The target is the Sporulation initiation factor Spo0A C-terminal domain-containing protein from Lachnospiraceae.

Target sequence: MTLEEVLMEVHYLKSYKGYPCLVSCVKRVVEDETRLCEIRKRVYLPVAEEQGIKLQNLEKNLRTVRDVFQMRGGIKMLEKHLGGKHEFFIYPRELIEALADCITNE

Starting nanobody, numbered sequentially along the chain: QVQLQESGGGLVQAGGSLRLSCAASGRIFADTDDGWFRQAPGKEREFVAAVLGNGISLYNADSVKGRFTISRDNAKNTVSLQMNSLKPEDTAVYYCAAVTNRSRIGDPTIYWGQGTQVTVSS

This is the structural model for those sequences.
Amino acid sequence: MTLEEVLMEVHYLKSYKGYPCLVSCVKRVVEDETRLCEIRKRVYLPVAEEQGIKLQNLEKNLRTVRDVFQMRGGIKMLEKHLGGKHEFFIYPRELIEALADCITNE
Amino acid sequence: QVQLQESGGGLVQAGGSLRLSCAASGRIFADTDDGWFRQAPGKEREFVAAVLGNGISLYNADSVKGRFTISRDNAKNTVSLQMNSLKPEDTAVYYCAAVTNRSRIGDPTIYWGQGTQVTVSS
Repeated sequence: MTLEEVLMEVHYLKSYKGYPCLVSCVKRVVEDETRLCEIRKRVYLPVAEEQGIKLQNLEKNLRTVRDVFQMRGGIKMLEKHLGGKHEFFIYPRELIEALADCITNE
Repeated sequence: QVQLQESGGGLVQAGGSLRLSCAASGRIFADTDDGWFRQAPGKEREFVAAVLGNGISLYNADSVKGRFTISRDNAKNTVSLQMNSLKPEDTAVYYCAAVTNRSRIGDPTIYWGQGTQVTVSS
């Protein structure tokens, strides 16, 4: 399942400012999972620079994505496609990790 | 503009029930999804339950599944959370939330209520 398909199922549109933020974060984690250990330095800062926004704004966009994803049934959708139980997300990093796993699991 | 106001919080003994209500004032956007979050002292805010704009699709956090029921009354412009079999761990400030821009261009806007305290004594 592609990241685009996952985001479409929760009606998270490509036109949202958080969409490119989330996609770029997930891609960097897919490239190297160890980046989760220092996510602000190895993922958020590079993505904020890429998107031309401040780190604070990137983190705010990611928190909004987390909340919208959960309100629109994203956790149940992940359980359906990946199997197992998924906890709701406290931190955006957890959403990013789950989406990276979703994409790497065919 | 949408303004959200929670009510129905309070003190209750473990095993008891409470019903929270969230009244929306101002103009409702045509495509909102509504929900409840909570924040216990010293913890991050966490998702509790949501009902989508169709009024049928419901989602609950596993920790409240079978005990809490979210409902929406479009005629009264209210969202409610029926909380049964309450536990001390449910003690938190409960926030109503509404999300706009489900099918719109631009960023989704989340409107938050002021919060209502729920305290469950053992």

The structures here are models, and every effect on binding is a prediction, not a measurement.

## Step 1: R102W, R104K, I110N

The starting nanobody was the first reference, the best design so far, on which mutations were made. In its CDR3, R102 contacted target H11, Y16 and R72, R104 grazed target L13 and Y16, and I110 rested against target T64, D67 and V68. With R102W, R104K and I110N, predicted binding was greatly reduced. No reliable pose emerged. Polar asparagine may suit the surface around target V68 poorly, though no mutation was isolated.

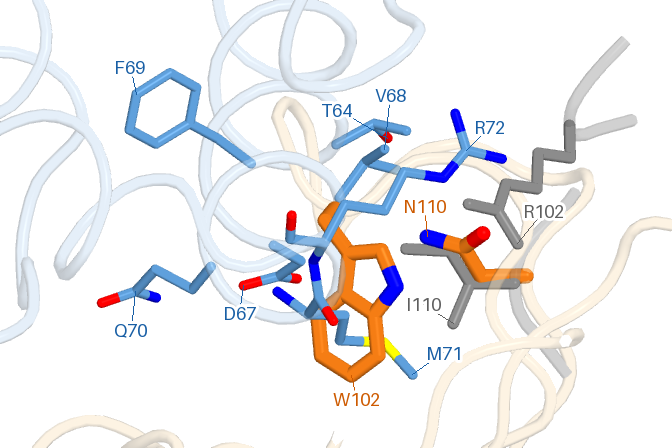
R102W and I110N overlaid on the reference pose near target T64, D67, V68 and R72, with old side chains gray, new ones orange and target residues blue. Here and below, any dashes link polar atoms that lie close in one sampled model; some don't hold up in repeat predictions, and the text doesn't count them.

## Step 2: I105V

I105V shortened a CDR3 side chain with no consistent target contact. Predicted binding was unchanged. The valine only brushed target S15, suggesting a peripheral position.

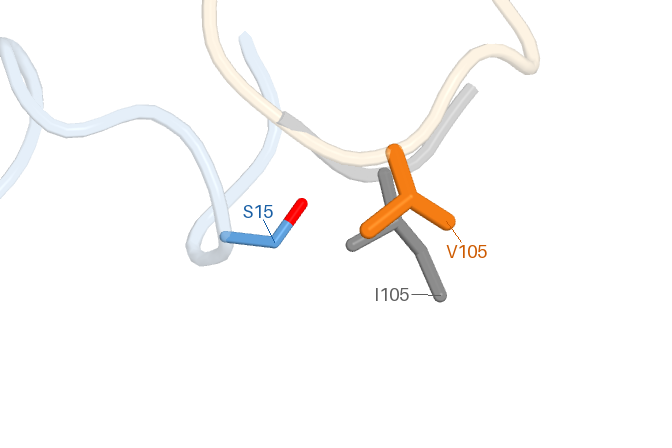
I105V beside target S15.

## Step 3: Y59T

In CDR2, Y59T replaced a ring lying against target R72, G73 and K76. Predicted binding held steady. Threonine still met target G73 and hydrogen-bonded to the target M71 backbone, perhaps compensating for the ring.

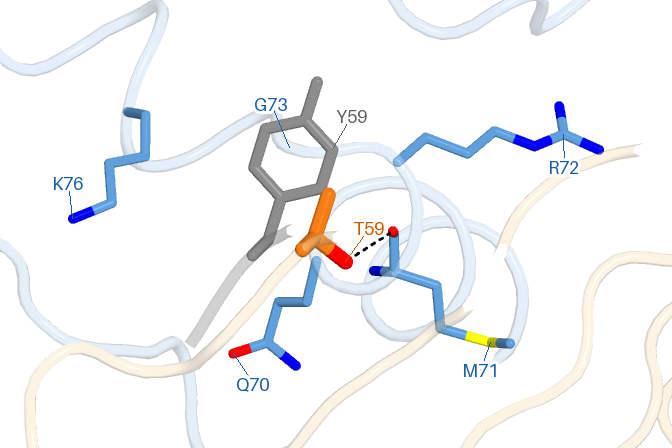
Y59T with target M71, R72, G73 and K76.

## Step 4: D33Y

CDR1 residue D33 formed a salt bridge with target R72. The mutation D33Y reduced predicted binding. Tyrosine lay against target M71 and R72, but neutral packing apparently could not replace the charge pair.

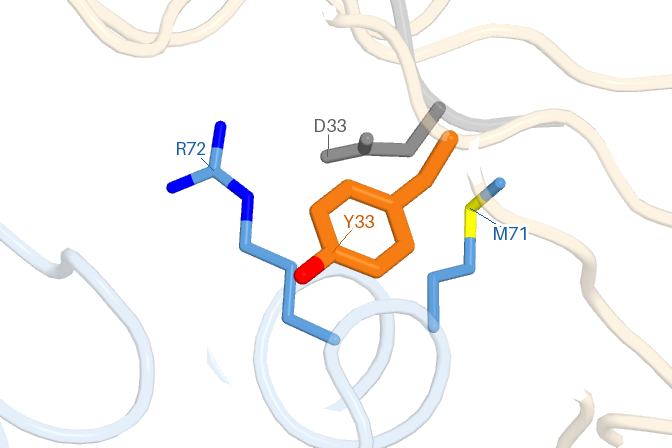
D33Y beside target M71 and R72.

## Step 5: D33E, G106S, P108R

D33E lengthened the partner of target R72. In CDR3, G106S replaced a glycine skimming target S15 and Y16, and P108R a proline seated against target Y16 and V68. Predicted binding was sharply reduced, leaving no dependable pose. A long, charged arginine may fit that hydrophobic patch badly, although the other mutations could share responsibility.

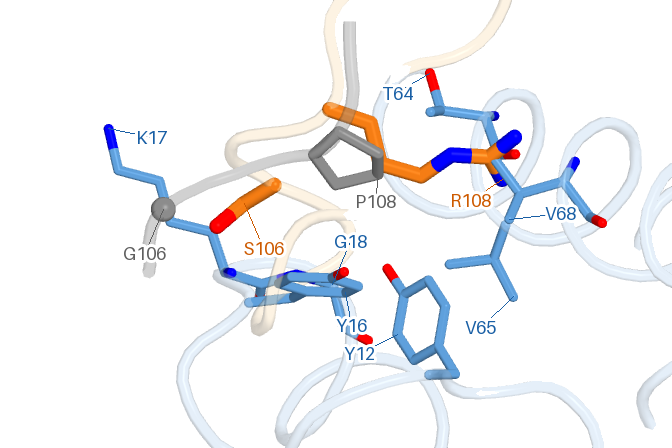
P108R and G106S overlaid on the reference pose near target Y12, Y16, K17 and V68.

## Step 6: Y59S, V99F, I105Y

Y59S removed the ring beside target R72, G73 and K76, V99F enlarged a CDR3 residue touching target V68 and M71, and I105Y altered one without steady contacts. Together they reduced predicted binding. Serine hydrogen-bonded to the target M71 backbone, and Y105 made no lasting contact. F99 met target Y16, V68 and R72, while binder R102, D107 and P108 each lost a contact, so its bulk may have displaced the loop.

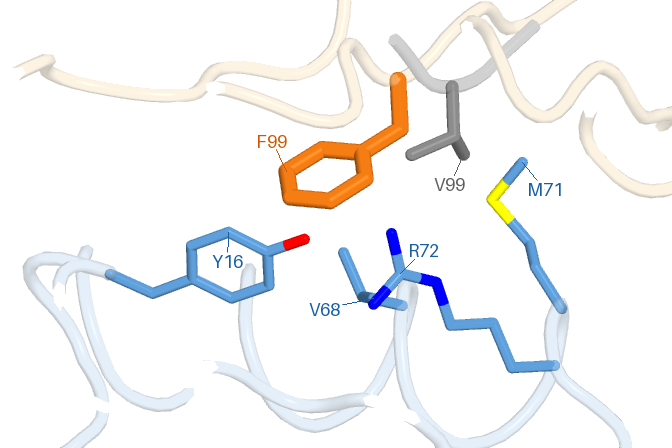
V99F among target Y16, V68, M71 and R72.

## Step 7: D33G, L52V, R104Y

D33G and the CDR2 mutation L52V trimmed two partners of target R72, while R104Y changed a residue at the fringe of target L13 and Y16. Predicted binding was reduced. G33 and V52 barely reached the target, and Y104 had no stable contact. Losing the salt bridge is a plausible cause, as in step 4.

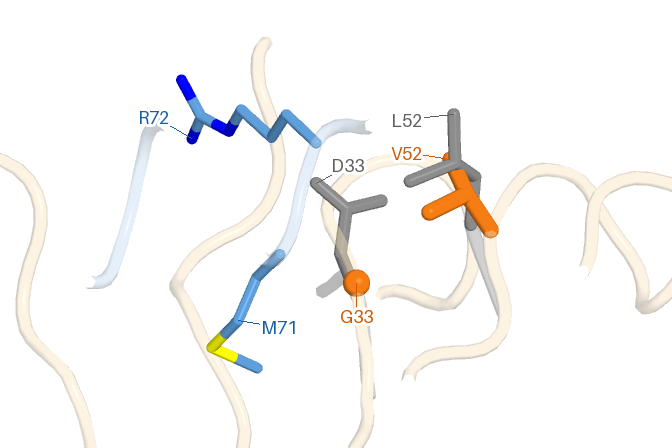
L52V and D33G near target M71 and R72.

## Step 8: G35H

G35H added a side chain where CDR1 lightly touched target M71. The result was a large reduction in predicted binding, with no trustworthy pose. Binder F37, F47, A50, A97 and V99 already surrounded that methionine, so glycine probably left it necessary room.

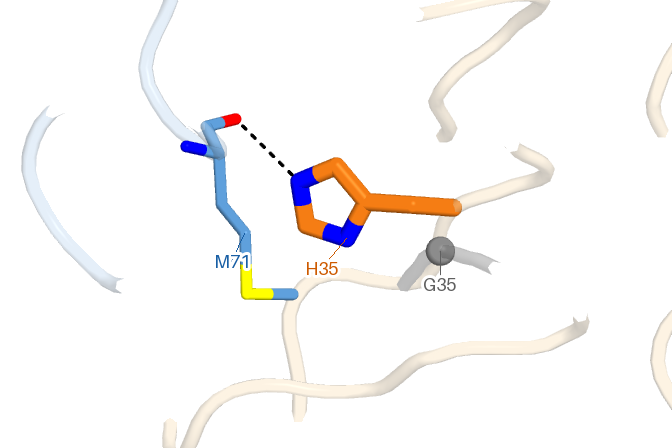
G35H beside target M71.

## Step 9: T100E, N101L, D107Q

T100E, N101L and D107Q all lay in CDR3. T100 had grazed target R72, N101 had a backbone hydrogen bond with target Y16, and D107 had one to the backbone of target K17. Predicted binding was essentially unchanged. E100 and L101 only brushed target R72, while Q107 hydrogen-bonded to target N61 and touched T64. Binder S103 and G106 took up bonds to target Y16 and K17, which may have offset the losses.

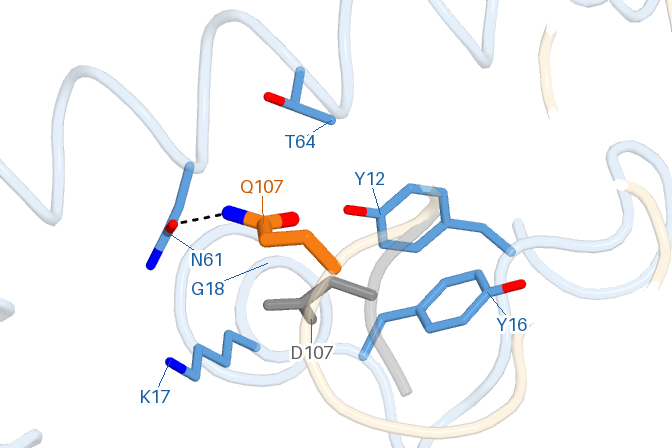
D107Q with target Y16, K17, N61 and T64.

## Step 10: G35W

G35W put the largest side chain in place of the glycine bordering target M71. Predicted binding was heavily reduced. Again no convincing pose formed, consistent with too little space here for a ring.

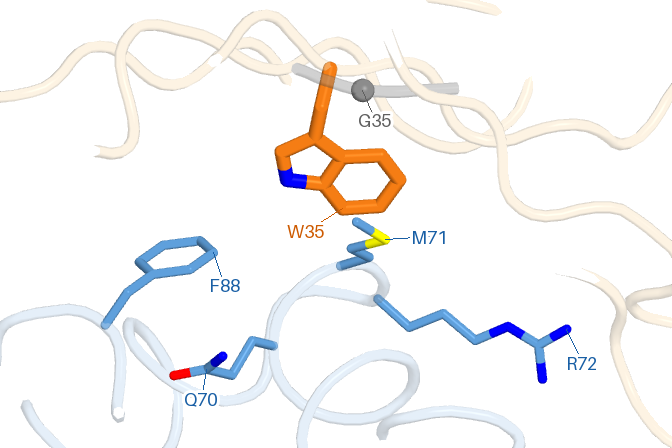
G35W near target Q70, M71, R72 and F88.

## Step 11: D33M, Y59F, I110L

D33M neutralized the partner of target R72, Y59F removed a hydroxyl near target R72, G73 and K76, and I110L reshaped the residue against target T64, D67 and V68. This combination greatly reduced predicted binding. F59 kept the tyrosine's contacts, but M33 touched target R72 without a salt bridge, and L110 merely skimmed target M71. Weakening two anchors together probably explains the drop.

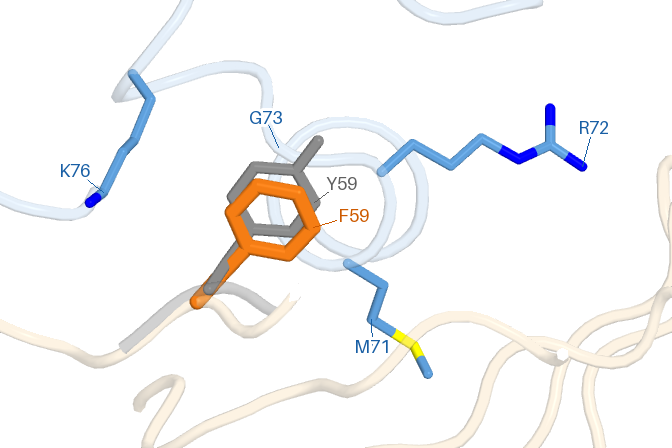
Y59F with target M71, R72, G73 and K76.

## Step 12: R102F

R102F replaced the arginine that touched target H11 and R72 and bonded through its backbone to target Y16. Predicted binding stayed about the same. Phenylalanine found no regular partner, so the arginine's contacts were apparently dispensable.

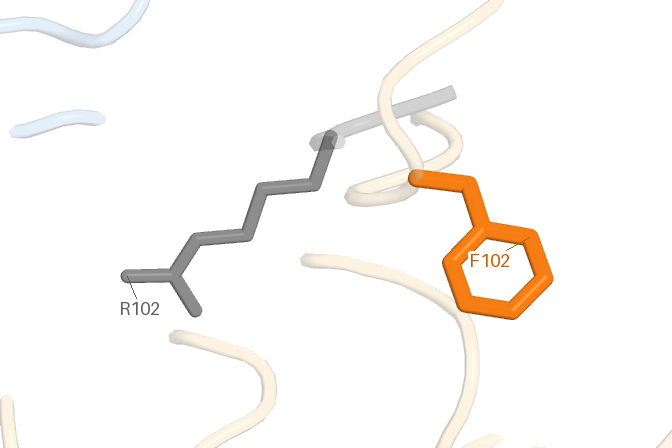
R102F, with the old binder overlaid on the new pose and no target residue close enough to draw.

## Step 13: G35K, L52D, D107Q

G35K placed lysine by target M71, L52D made a neighbor of target R72 acidic, and D107Q altered the partner of target K17. Predicted binding was severely reduced, and the pose was uncertain. Since D107Q was tolerated in step 9, crowding at binder position 35 is the likelier cause, though L52D may have contributed.

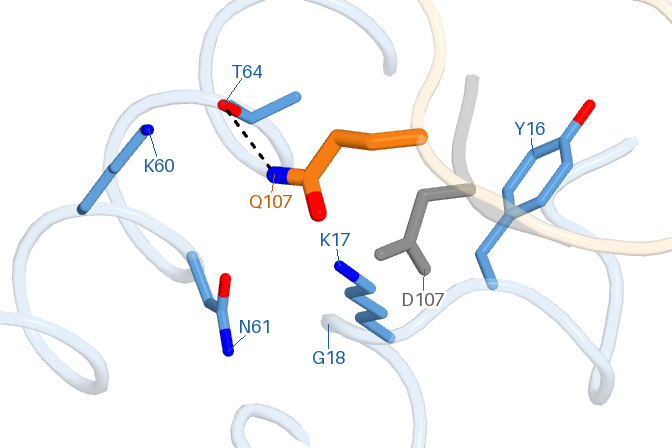
D107Q near target Y16, K17, N61 and T64.

## Step 14: D33K, A97G, I110L

D33K reversed the charge facing target R72, A97G removed a CDR3 methyl group touching target M71, and I110L changed the branching against target T64, D67 and V68. A steep reduction in predicted binding followed, without a credible pose. Charge repulsion and looser packing could both have contributed.

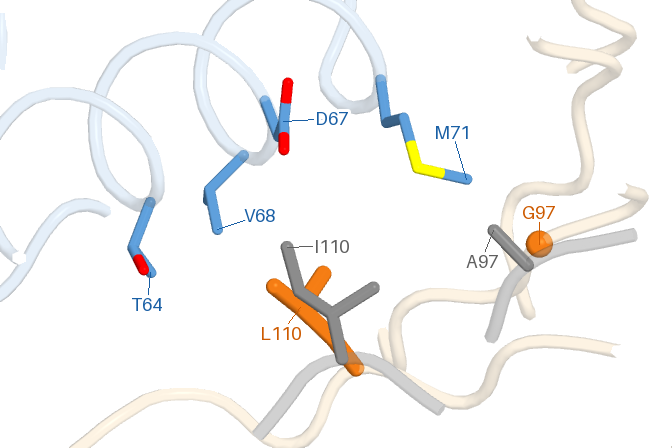
I110L and A97G with target T64, D67, V68 and M71.

## Step 15: L52G

L52G removed a side chain resting against target R72. Predicted binding improved, and this became the reference. Glycine made no steady contact, while binder F47 gained one with target F88, and binder D62 and K65 no longer sat near like charges. Removing bulk may have let the nanobody settle differently, but similar shifts accompanied step 7, so the contacts do not fully explain the gain.

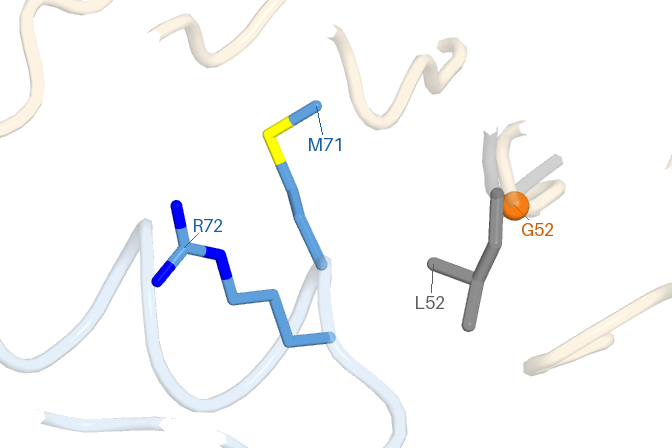
L52G near target M71 and R72.

## Step 16: P108V

On the L52G reference, P108V replaced the proline against target Y16 and V68. Predicted binding improved, so the mutation was carried forward. Valine kept both contacts, while binder G106 gained a backbone hydrogen bond with target S15, binder W112 reached target D67, and binder Y59 regained target R72. Valine probably preserved the hydrophobic fit while freeing the backbone from proline's ring.

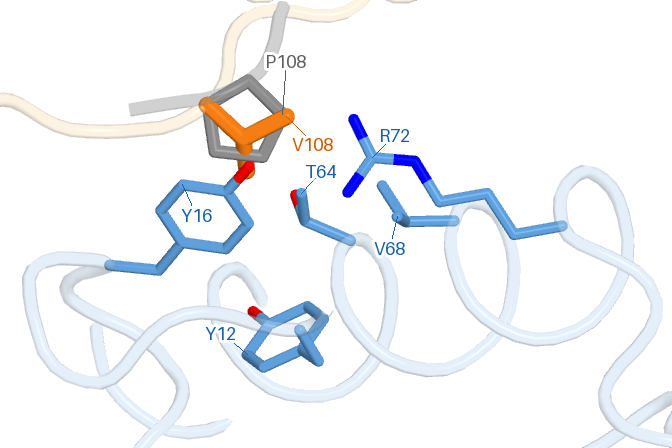
P108V with target Y12, Y16, T64, V68 and R72.

## Step 17: L58Y, T100S, N101D

L58Y in CDR2 and T100S in CDR3 changed residues with no persistent contact in the current reference, while N101D altered one now hydrogen-bonded to target R72. The trio improved predicted binding and joined the reference. Y58 lay against target R72, G73 and K76, largely taking over from binder Y59, and S100 remained uninvolved. D101 formed a salt bridge with target R72 and a hydrogen bond with target Y16. Both the ring and the added acid plausibly helped, but neither was tested alone.

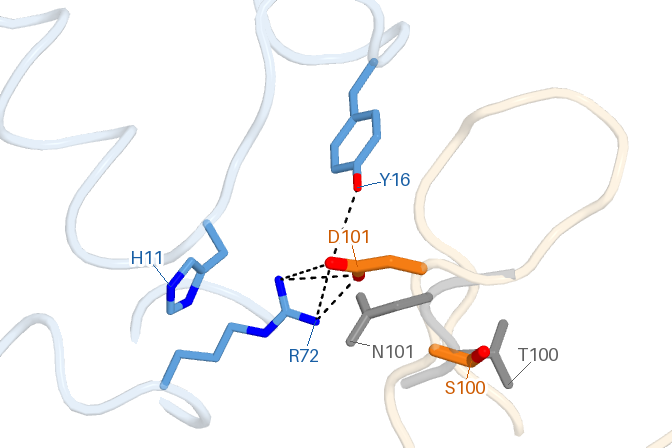
N101D and T100S with target H11, Y16 and R72.

## Step 18: Y58T, Y59L, V108I

Y58T removed the ring against target R72, G73 and K76, Y59L replaced one now only grazing target F88, and V108I enlarged the residue touching target Y12, Y16 and V68. Predicted binding was greatly reduced. I108 kept those partners, but T58 lost steady contact, L59 only brushed target Q70, M71 and G73, and binder D101 lost its salt bridge. Weaker engagement around target R72 is the likely explanation.

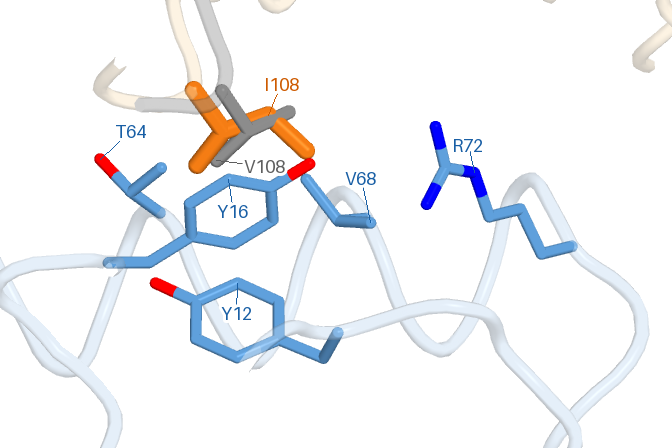
V108I with target Y12, Y16, T64, V68 and R72.

## What the predictions favor

The best design came from step 17. It carried L52G, L58Y, T100S, N101D and P108V, and had a confidently modeled interface and predicted binding greatly improved over the start.

Final sequence: QVQLQESGGGLVQAGGSLRLSCAASGRIFADTDDGWFRQAPGKEREFVAAVGGNGISYYNADSVKGRFTISRDNAKNTVSLQMNSLKPEDTAVYYCAAVSDRSRIGDVTIYWGQGTQVTVSS

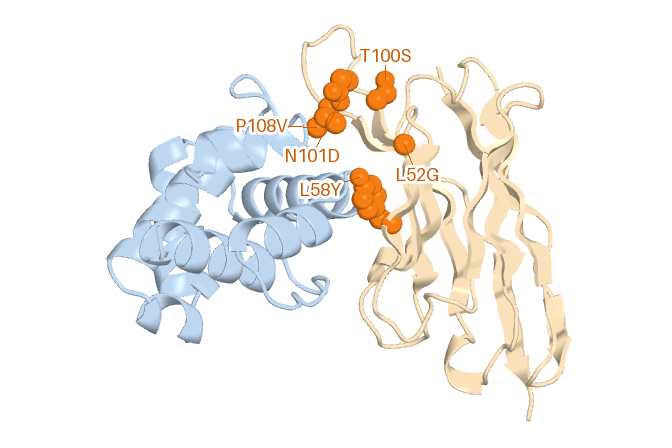
The final complex, with the target pale blue, the binder pale orange and side chains that differ from the start as orange spheres.

The predictions favored a hydrophobic cradle for target M71, built from binder F37, F47, A50, A97 and V99, with glycine at 35 apparently leaving room. Target R72 was best served by the acids D33 and D101, with binder Y58 covering target R72, G73 and K76, and glycine preferred to leucine at binder position 52. Around target Y16, V68 and T64, they favored the branched hydrophobic side chains of binder V108 and I110. At the edges, binder D107 bonded to the target K17 backbone and binder D62 paired with target K85, while binder positions 59, 102 and 105 tolerated some change.

The models argue against a bulky side chain at binder position 35 and against giving up D33. More tentatively, because the evidence came from combined mutations, they disfavor enlarging V99, putting a charge at 108, replacing I110 or removing the ring at 58.